The target was the protein with UniProt accession A7UA95.

Target sequence: ASLSLLSISDLVPDLQFIFFWMSNAIEILYFIQQKSPAYMQTIELMDDKAGSKESLLSATISANEEAMTILEEVIMYTFQQCVYYITKTLYVVLPGLLDCNPFGTEPSSEQCRRAAGVCVCAVCVMPEAVRRVVSVFQTTSDLLQQYQVHSEIQSQMFAYLFFFTNVSLFNQLIDKGPARGWFQRSRVLQIQASVKILLDWAKGAGHNHLAQKFFAKFCSTVTILASPPQQLSQMSWKALCAEHPSLKPVQLHRILTQYQLMAELGPLPIWQPSSEDEAYIYRTVDLLESFENH

Starting minibinder sequence: SLRKRAEELIRKAQELLEKVEELIREAEEKGAPELVEELLKEAEELAQAAKRLARLAKIALERGDPELARLLLEAAKILLDLAEELIKLAERLLE

Co-folded model of the target and the binder:
Amino acid sequence: ASLSLLSISDLVPDLQFIFFWMSNAIEILYFIQQKSPAYMQTIELMDDKAGSKESLLSATISANEEAMTILEEVIMYTFQQCVYYITKTLYVVLPGLLDCNPFGTEPSSEQCRRAAGVCVCAVCVMPEAVRRVVSVFQTTSDLLQQYQVHSEIQSQMFAYLFFFTNVSLFNQLIDKGPARGWFQRSRVLQIQASVKILLDWAKGAGHNHLAQKFFAKFCSTVTILASPPQQLSQMSWKALCAEHPSLKPVQLHRILTQYQLMAELGPLPIWQPSSEDEAYIYRTVDLLESFENH
Amino acid sequence: SLRKRAEELIRKAQELLEKVEELIREAEEKGAPELVEELLKEAEELAQAAKRLARLAKIALERGDPELARLLLEAAKILLDLAEELIKLAERLLE
């Protein structure tokens, strides 16, 4: 019950402490890395009257390596804590992308129409479900910048968030889509529009390449489902696999089956799997993705 | 307890920092080699980093994260032990 009420703003204070710990660990790790050669040089310049120089040098190397290892563990632990809190929020808000209508979100008032003066659908309010998702990504970006987190760690964070988004939306669509009507063409077009808003955010934030790589399976699925029937039915199985390499044979087969049903293209299979893939189109253990894979 | 351990490491770090200041003054009076002063400077920096880690561990305990606190205290202990070894070396070189 409490998880259903979570918003990213409720978690910001906890995230701020975690980023504070992470940032401090990174700073100290950097200090040790930059100073380790100086320690070694100081010891090597000593006169070795008692033959203890080699032992001190070895002990210093070992201590530095052990300290850096522990600090790397702190960084990894705090990174995992950040991801845990952020993805709990994402898990709650992501399903709304599948049910919202970005086209049917009219300006809520004549104030919006009059302020625009041009009657611009471009000034229509972002649907609340999409806003909640974008807000998670934006807040994460703001915190990472506030604490000046190293760019490599920022990239890893967003790579995982797009991966999580991809898995969550794909699994929900495949698992619940038939019962919820999410494979109907009008609904797919609405989903596509909602996803575009998130992708536009990713592009504006400088994360387009991460979204392209880690959000690929869900985006490919929506692209296929949104395709006109005349266009899609003329594509061979091999061509679809080449265009959508993120999709496993069982996943592509399921998507095409739902497409054929919703487009009322008859009961006879249109797309013939290659001989290589035919053994895999019924592997139901591969249908849904695991959140544990990176 | 981890809180007691954090307080002990902070106290130890403060003791080492006081000893470093004393040894720096001694090294200047004796005209010690620049290498002695470098050892003492590095020991000072290690003890300060360890104190910072121990203080962060106390914050982690107040927030109910003893596993993070344990990791921070382990790192602090290692840095303090290294700082102490550098101080001992500097003391011998001042003899």
């Amino acid at each position: 019950a409490s998880l259903s009420l979570l918003s990213i703003s409720d978690l910001v204070p906890d995230l701020q402490f975690i980023f504070f710990w992470m940032s401090n660990a990174i700073e100290i790790l950097y200090f040790i890395q930059q100073k380790s050669p100086a320690y070694m040089q100081t010891i090597e310049l000593m006169d070795d009257k008692a033959g203890s120089k080699e032992s001190l040098l070895s002990a210093t190397i070992s201590a530095n390596e052990e300290a850096m290892t522990i600090l790397e563990e702190v960084i990894m632990y705090t990174f995992q804590q950040c991801v845990y809190y952020i993805t709990k929020t994402l898990y709650v808000v992501l399903p709304g992308l599948l049910d919202c209508n970005p086209f049917g979100t009219e300006p809520s008032s004549e104030q919006c129409r009059r302020a625009a003066g041009v009657c611009v659908c471009a000034v229509c309010v972002m649907p609340e479900a999409v806003r909640r998702v974008v807000s998670v990504f934006q807040t994460t970006s703001d915190l990472l910048q506030q604490y000046q987190v190293h760019s490599e760690i920022q990239s890893q964070m967003f790579a995982y968030l797009f991966f999580f988004t991809n898995v969550s939306l794909f699994n929900q669509l495949i698992d619940k889509g038939p019962a919820r009507g999410w494979f109907q063409r009008s609904r797919v077009l609405q989903i596509q529009a909602s996803v575009k808003i998130l992708l536009d955010w990713a592009k504006g934030a400088g994360h387009n390449h991460l979204a392209q790589k880690f959000f690929a399976k869900f985006c490919s699925t929506v692209t296929i489902l949104a395709s006109p029937p005349q266009q899609l039915s003329q594509m061979s199985w091999k061509a679809l696999c080449a265009e959508h390499p993120s999709l496993k044979p069982v996943q592509l087969h399921r998507i095409l089956t739902q497409y054929q049903l919703m487009a009322e293209l008859g009961p006879l299979p249109i797309w013939q799997p290659s001989s290589e893939d035919e053994a895999y189109i019924y592997r139901t253990v591969d249908l849904l993705e695991s959140f544990e894979n990176h | 307890s981890l809180r007691k351990r954090a307080e002990e490491l902070i106290r130890k770090a403060q003791e080492l920092l006081e000893k470093v200041e004393e040894l720096i003054r001694e090294a200047e009076e004796k005209g010690a080699p620049e290498l002695v002063e470098e050892l003492l400077k590095e020991a000072e920096e290690l003890a300060q980093a360890a104190k910072r880690l121990a203080r962060l561990a106390k914050i982690a305990l107040e927030r109910g994260d003893p596993e993070l606190a344990r990791l921070l205290l382990e790192a602090a202990k290692i840095l303090l032990d290294l700082a102490e070894e550098l101080i001992k070396l500097a003391e011998r070189l001042l003899e």

All structures and effects described here were computed, and none was confirmed by experiment.

The first step was Glu38His + Arg52Thr, both in helix 2 of the binder. Glu38 only grazed target Thr42, whereas Arg52 hydrogen-bonded to target Asn24, formed a salt bridge with Glu27 and lay against Ile28. With this pair, the binder ended up with worse predicted binding, and the starting design was retained. No reliable binding arrangement emerged. Threonine was probably too short to replace the arginine's contacts, although neither mutation was tested alone.

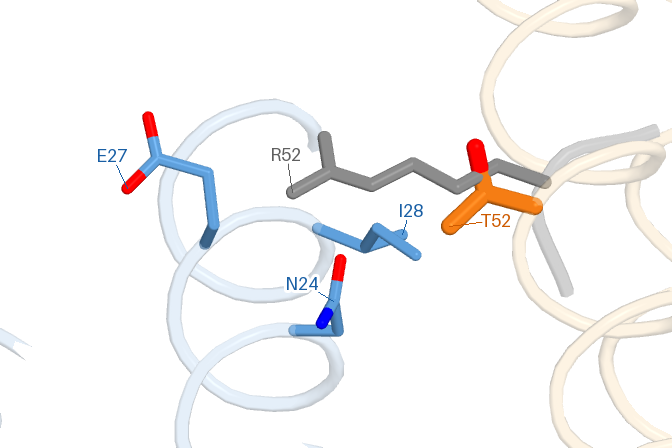
Arg52Thr beside target Asn24, Glu27 and Ile28, with the old side chain in gray, the new one in orange and target residues in blue. In every panel, a dashed line is a polar contact in that particular model; the text follows the consensus of the predictions, so the two can differ.

The next step combined Leu35Trp + Arg63Phe + Glu67Val. In helix 2, Leu35 touched target Thr42, and Arg63 paired with target Asp14 while resting on Phe17 and Trp21; Glu67, in helix 3, had no consistent partner. This binder was a comparable hit to the starting design in the prediction and was not kept. Trp35 reached target Leu45 and Met46, Val67 met target Tyr77, and Phe63 kept the aromatic contacts without the salt bridge. Gains and losses may have cancelled.

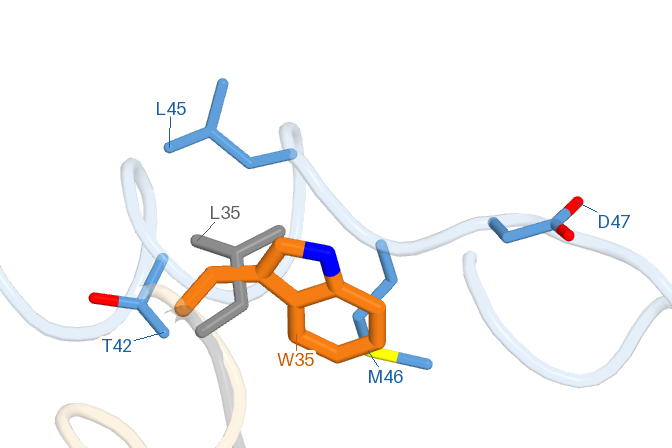
Leu35Trp with target Thr42, Leu45 and Met46.

Leu35Glu + Arg52Phe + Lys58Leu + Leu89Arg revisited the positions facing target Thr42 and Asn24. Lys58 in helix 2 had no lasting target contact, and Leu89 in helix 3 lay against target Met46 and Leu56. The combination merited attention because it greatly improved predicted binding, and it became the best design so far. Glu35 touched target Met46, Phe52 rested on target Asn24 without the former polar bonds, and Leu58 stayed uninvolved. Arg89 preserved the leucine's contacts and added a hydrogen bond to target Ser52, a plausible benefit, though no single mutation could be credited.

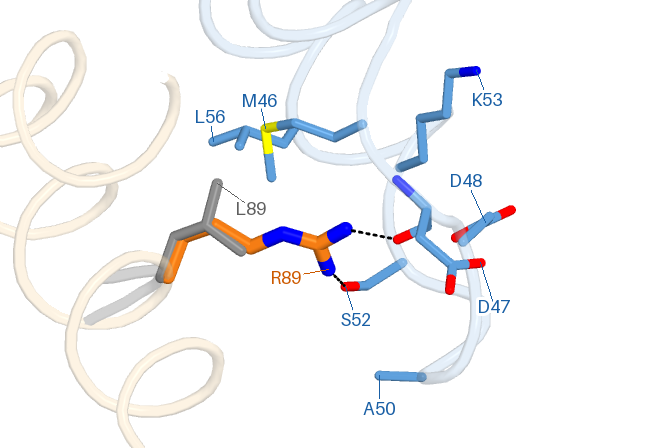
Leu89Arg with target Met46, Ser52 and Leu56.

Glu38Tyr replaced a helix 2 glutamate that now hydrogen-bonded to target Thr42. The binder was predicted to end up binding about as well as before, so Glu38 stayed. Tyrosine kept the bond and added packing against the same threonine, but contacts with target Phe17, Trp21 and Thr78 were lost elsewhere, perhaps offsetting any gain.

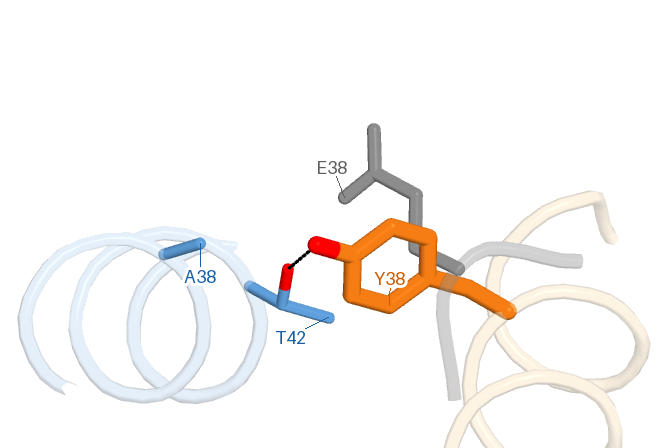
Glu38Tyr with target Ala38 and Thr42.

Arg89Glu reversed the charge of the residue touching target Met46, Leu56 and Ser52. The resulting binder was a far stronger predicted hit than the best design so far and took its place. Glutamate made the same contacts, including the hydrogen bond, while binder Leu68 gained contact with target Val74. These contacts did not explain so large an effect. A negative charge may have suited nearby target Lys53, although target Asp47 and Asp48 were also in the vicinity.

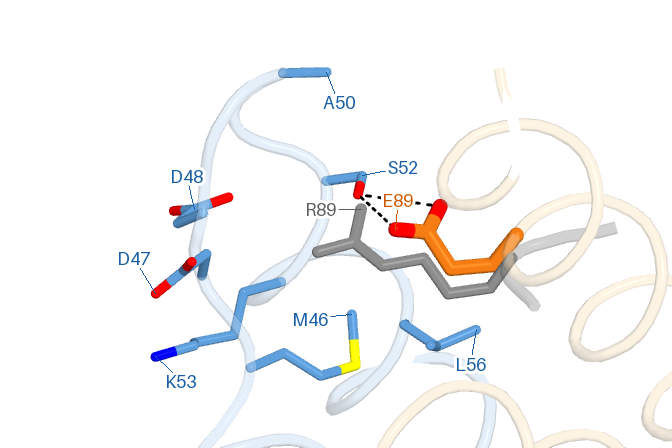
Arg89Glu with target Met46, Asp48, Ser52, Lys53 and Leu56.

Leu56Phe altered a helix 2 residue that nestled against target Phe20 and Trp21 and made a backbone hydrogen bond to the latter. The mutation was of interest because it impaired modelled binding, and it was discarded. Phenylalanine touched both rings and target Asn24, but the hydrogen bond disappeared, as did the contact of binder Arg63 with target Trp21. The larger side chain may have disturbed the fit around that tryptophan.

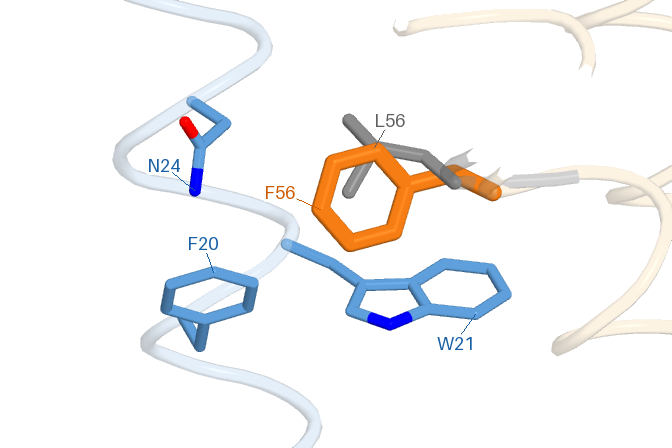
Leu56Phe with target Phe20, Trp21 and Asn24.

Leu56Ile exchanged the same leucine, against target Phe20 and Trp21, for its isomer. Here the binder ended up with slightly better predicted binding, and isoleucine was carried forward. Both ring contacts and the backbone hydrogen bond survived, and distant contacts appeared, including binder Leu93 with target Met46. Branching closer to the backbone may have refined the fit without adding bulk.

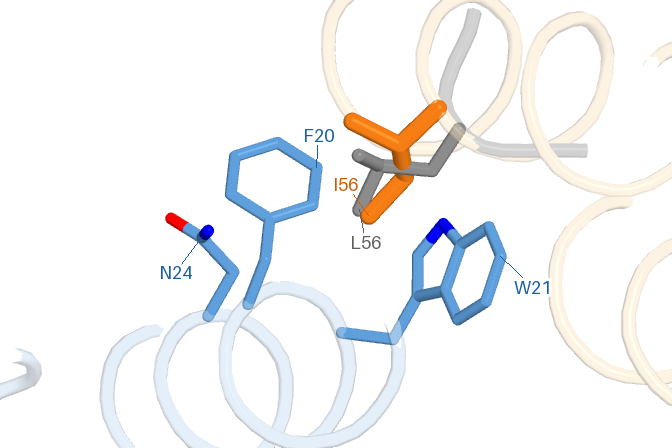
Leu56Ile with target Phe20, Trp21 and Asn24.

Phe52Trp + Ile56Leu enlarged the ring then lying on target Asn24 and Ile28 and restored leucine beside target Phe20 and Trp21. This binder was computed to be a weaker hit than the best design so far and was set aside. Trp52 added a hydrogen bond to target Asn24, but binder Leu56 lacked the backbone bond to target Trp21. The bulky indole may have displaced its neighbour one turn away, though the reversion could also have contributed.

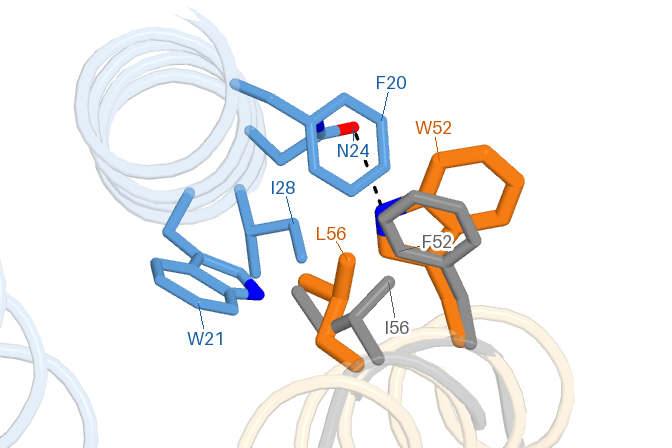
Phe52Trp + Ile56Leu with target Phe20, Trp21, Asn24 and Ile28.

Ile56Leu + Leu68Phe coupled the same reversion with a change in helix 3, where Leu68 sat among target Trp21, Val74, Tyr77 and Thr78. The pair deserved notice because it severely impaired predicted binding, and it was dropped. The binder could not be placed on the target with confidence. Since leucine at position 56 had differed only slightly from isoleucine, the likelier cause was a phenyl ring overfilling a snug site.

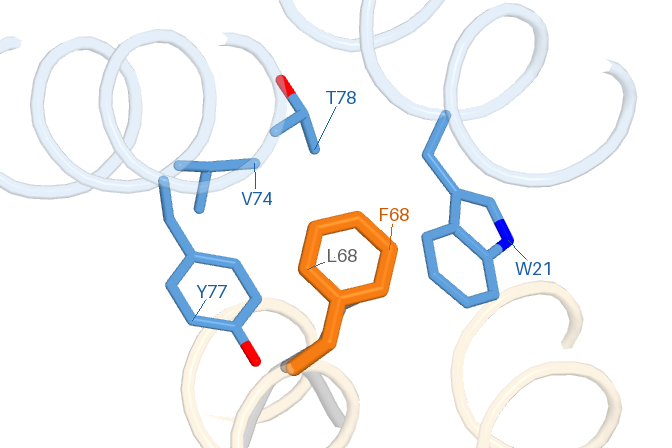
Leu68Phe with target Trp21, Val74, Tyr77 and Thr78.

In Ile56Leu + Glu67Arg, the reversion accompanied a charge reversal at a helix 3 residue that by then touched target Tyr77. Expected binding ended up about where it had been, and neither mutation was adopted. Binder Leu56 kept the isoleucine's contacts, and Arg67 stayed on the tyrosine while forming a salt bridge with target Glu73. Salt bridges exposed to water often contribute little, which may have applied here.

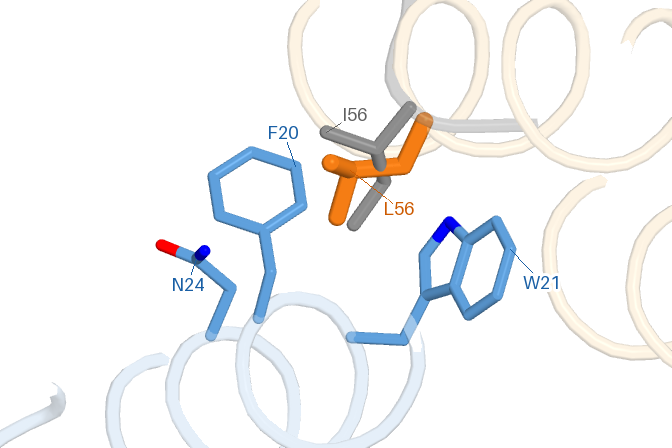
Ile56Leu with target Phe20, Trp21 and Asn24.

Phe52Tyr + Ile56Leu returned to the two residues covering target Phe20, Trp21, Asn24 and Ile28. The variant was modelled as a hit comparable to the best design so far, which remained in place. Tyr52 retained the packing and hydrogen-bonded to target Asn24, and the backbone bond at binder position 56 persisted. Set beside the tryptophan variant, which also carried Leu56, this suggested that a single ring was more easily accommodated.

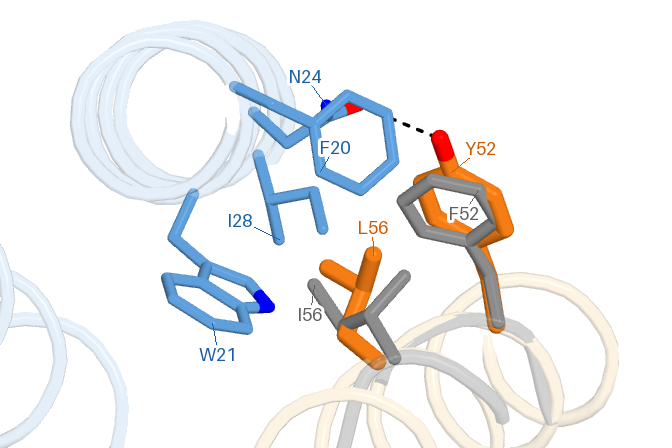
Phe52Tyr + Ile56Leu with target Phe20, Trp21, Asn24 and Ile28.

Glu85Leu changed a helix 3 residue that only brushed target Leu56 and Ala59. It was worth examining because it weakened predicted binding, and Glu85 was retained. The leucine did settle against target Leu56, but helix 2 lost contacts with target Ile28, Tyr39 and Thr42. Closer packing at this edge may have shifted the binder at the other helix's expense.

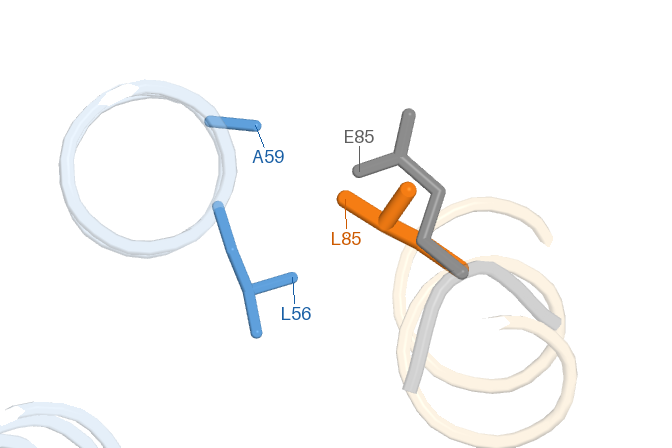
Glu85Leu with target Leu56 and Ala59.

Glu42Tyr replaced a helix 2 residue that touched target Tyr39 and Thr42 and hydrogen-bonded to the threonine. As for this mutation, the binder ended up binding slightly better in the prediction and became the best design so far. Tyr42 lay against target Phe31, Tyr39 and Thr60 and hydrogen-bonded to Ser36. A ring with a polar tip seemed to suit this partly aromatic patch, although giving up the threonine contacts may have limited the gain.

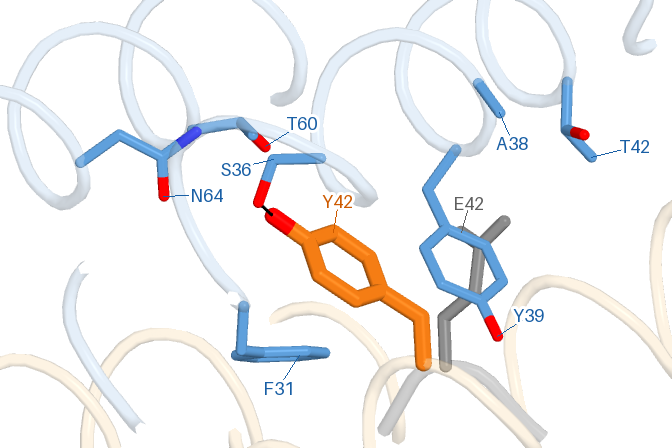
Glu42Tyr with target Phe31, Ser36, Tyr39, Thr42 and Thr60.

Tyr42Glu + Ile56Leu + Leu82Trp took the tyrosine out of that patch, restored leucine beside target Trp21 and enlarged a helix 3 residue touching target Thr60 and Ala63. This binder was a weaker predicted hit than the best design so far and was not pursued. Trp82 additionally reached target Ile32, Tyr39 and Asn64, while Glu42 returned to target Tyr39 and Thr42. The wider contact apparently did not make up for undoing two small gains, but the tryptophan's own effect remained uncertain.

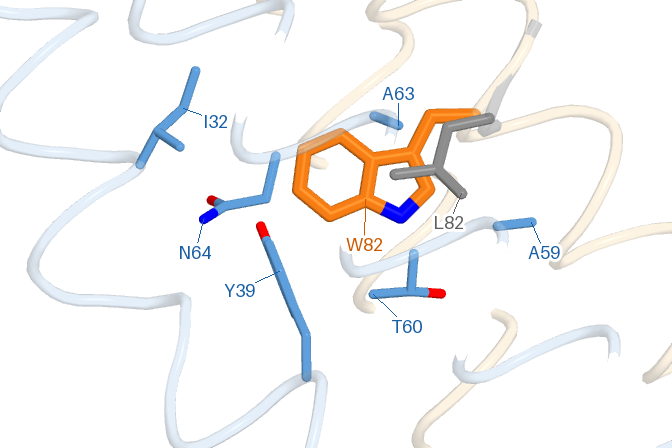
Leu82Trp with target Ile32, Tyr39, Thr60, Ala63 and Asn64.

Tyr42Glu + Ile56Leu + Arg63Trp made the same reversions and replaced the arginine that paired with target Asp14 and leaned on Phe17 and Trp21. The set was notable for impairing computed binding and was not kept. Trp63 held the aromatic contacts, added target Ile18 and exchanged the salt bridge for a hydrogen bond. The decline could have reflected the lost charge pair, the reversions or both.

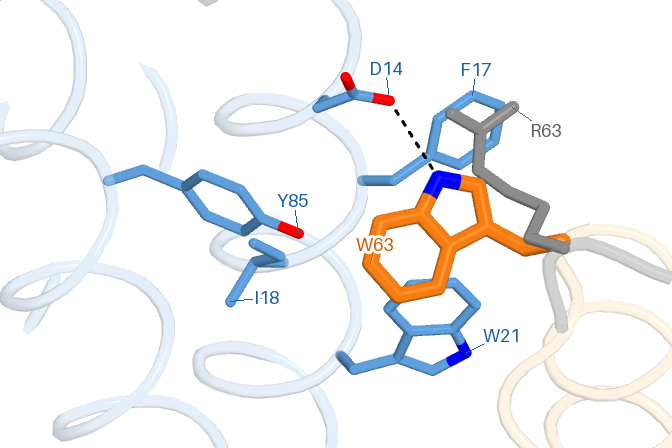
Arg63Trp with target Asp14, Phe17, Ile18 and Trp21.

Tyr42Glu + Ile56Leu + Ile59Leu joined those reversions to a change at Ile59, which contacted target Phe17 and Trp21 from helix 2. The binder ended up with poorer predicted binding, leaving the best design so far unchanged. Leu59 kept both partners and added target Phe20, so its contacts offered no explanation, and the reversions may have been responsible.

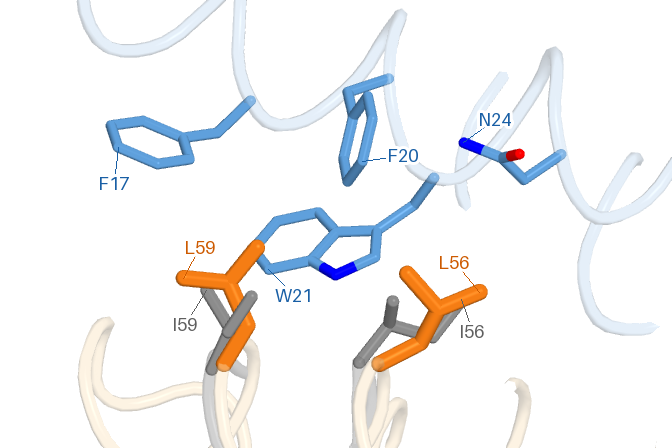
Ile56Leu + Ile59Leu with target Phe17, Phe20, Trp21 and Asn24.

The best design overall was the one obtained with Glu42Tyr. Relative to the start it carried Leu35Glu + Glu42Tyr + Arg52Phe + Leu56Ile + Lys58Leu + Leu89Glu, and it was predicted to bind far better, with a confidently modelled interface.

Final sequence: SLRKRAEELIRKAQELLEKVEELIREAEEKGAPEEVEELLKYAEELAQAAKFLARIALIALERGDPELARLLLEAAKILLDLAEELIKEAERLLE

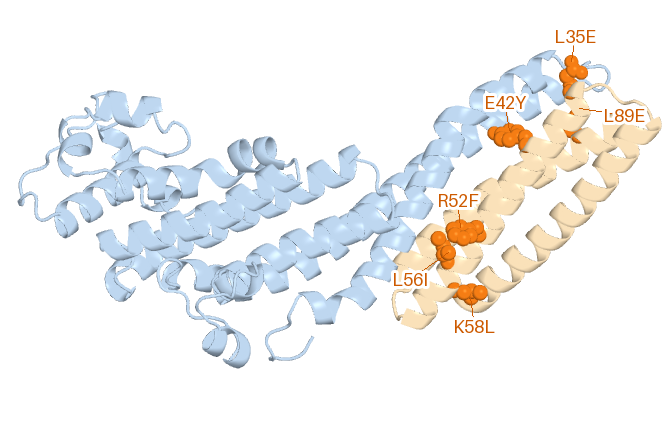
The final complex, with the target in pale blue, the binder in pale orange and side chains differing from the start as orange spheres.

Taken together, the predictions favored a largely hydrophobic face on binder helices 2 and 3, with polar contacts toward its ends. At one end, binder Ile56, Ile59, Ala60 and Leu68 gathered around target Trp21, while Arg63 paired with target Asp14 and Asp65 hydrogen-bonded to target Tyr77 and Gln81. Binder Leu71, Leu72, Ala75, Ile78, Leu79 and Leu82 supplied aliphatic packing along the target helix from Thr60 to Val74. At the other end lay the largest isolated gain, glutamate over arginine at binder position 89, beside target Met46, Ser52 and Leu56. The predictions also slightly favored tyrosine at binder position 42 and isoleucine at 56, and accepted phenylalanine or tyrosine at 52. They disfavored phenylalanine at 56, leucine at 85 and the variants carrying tryptophan at 52 or phenylalanine at 68. Compact aliphatic side chains thus seemed the safer choice at positions 56 and 68, and additional contacts alone were a poor guide to better predicted binding.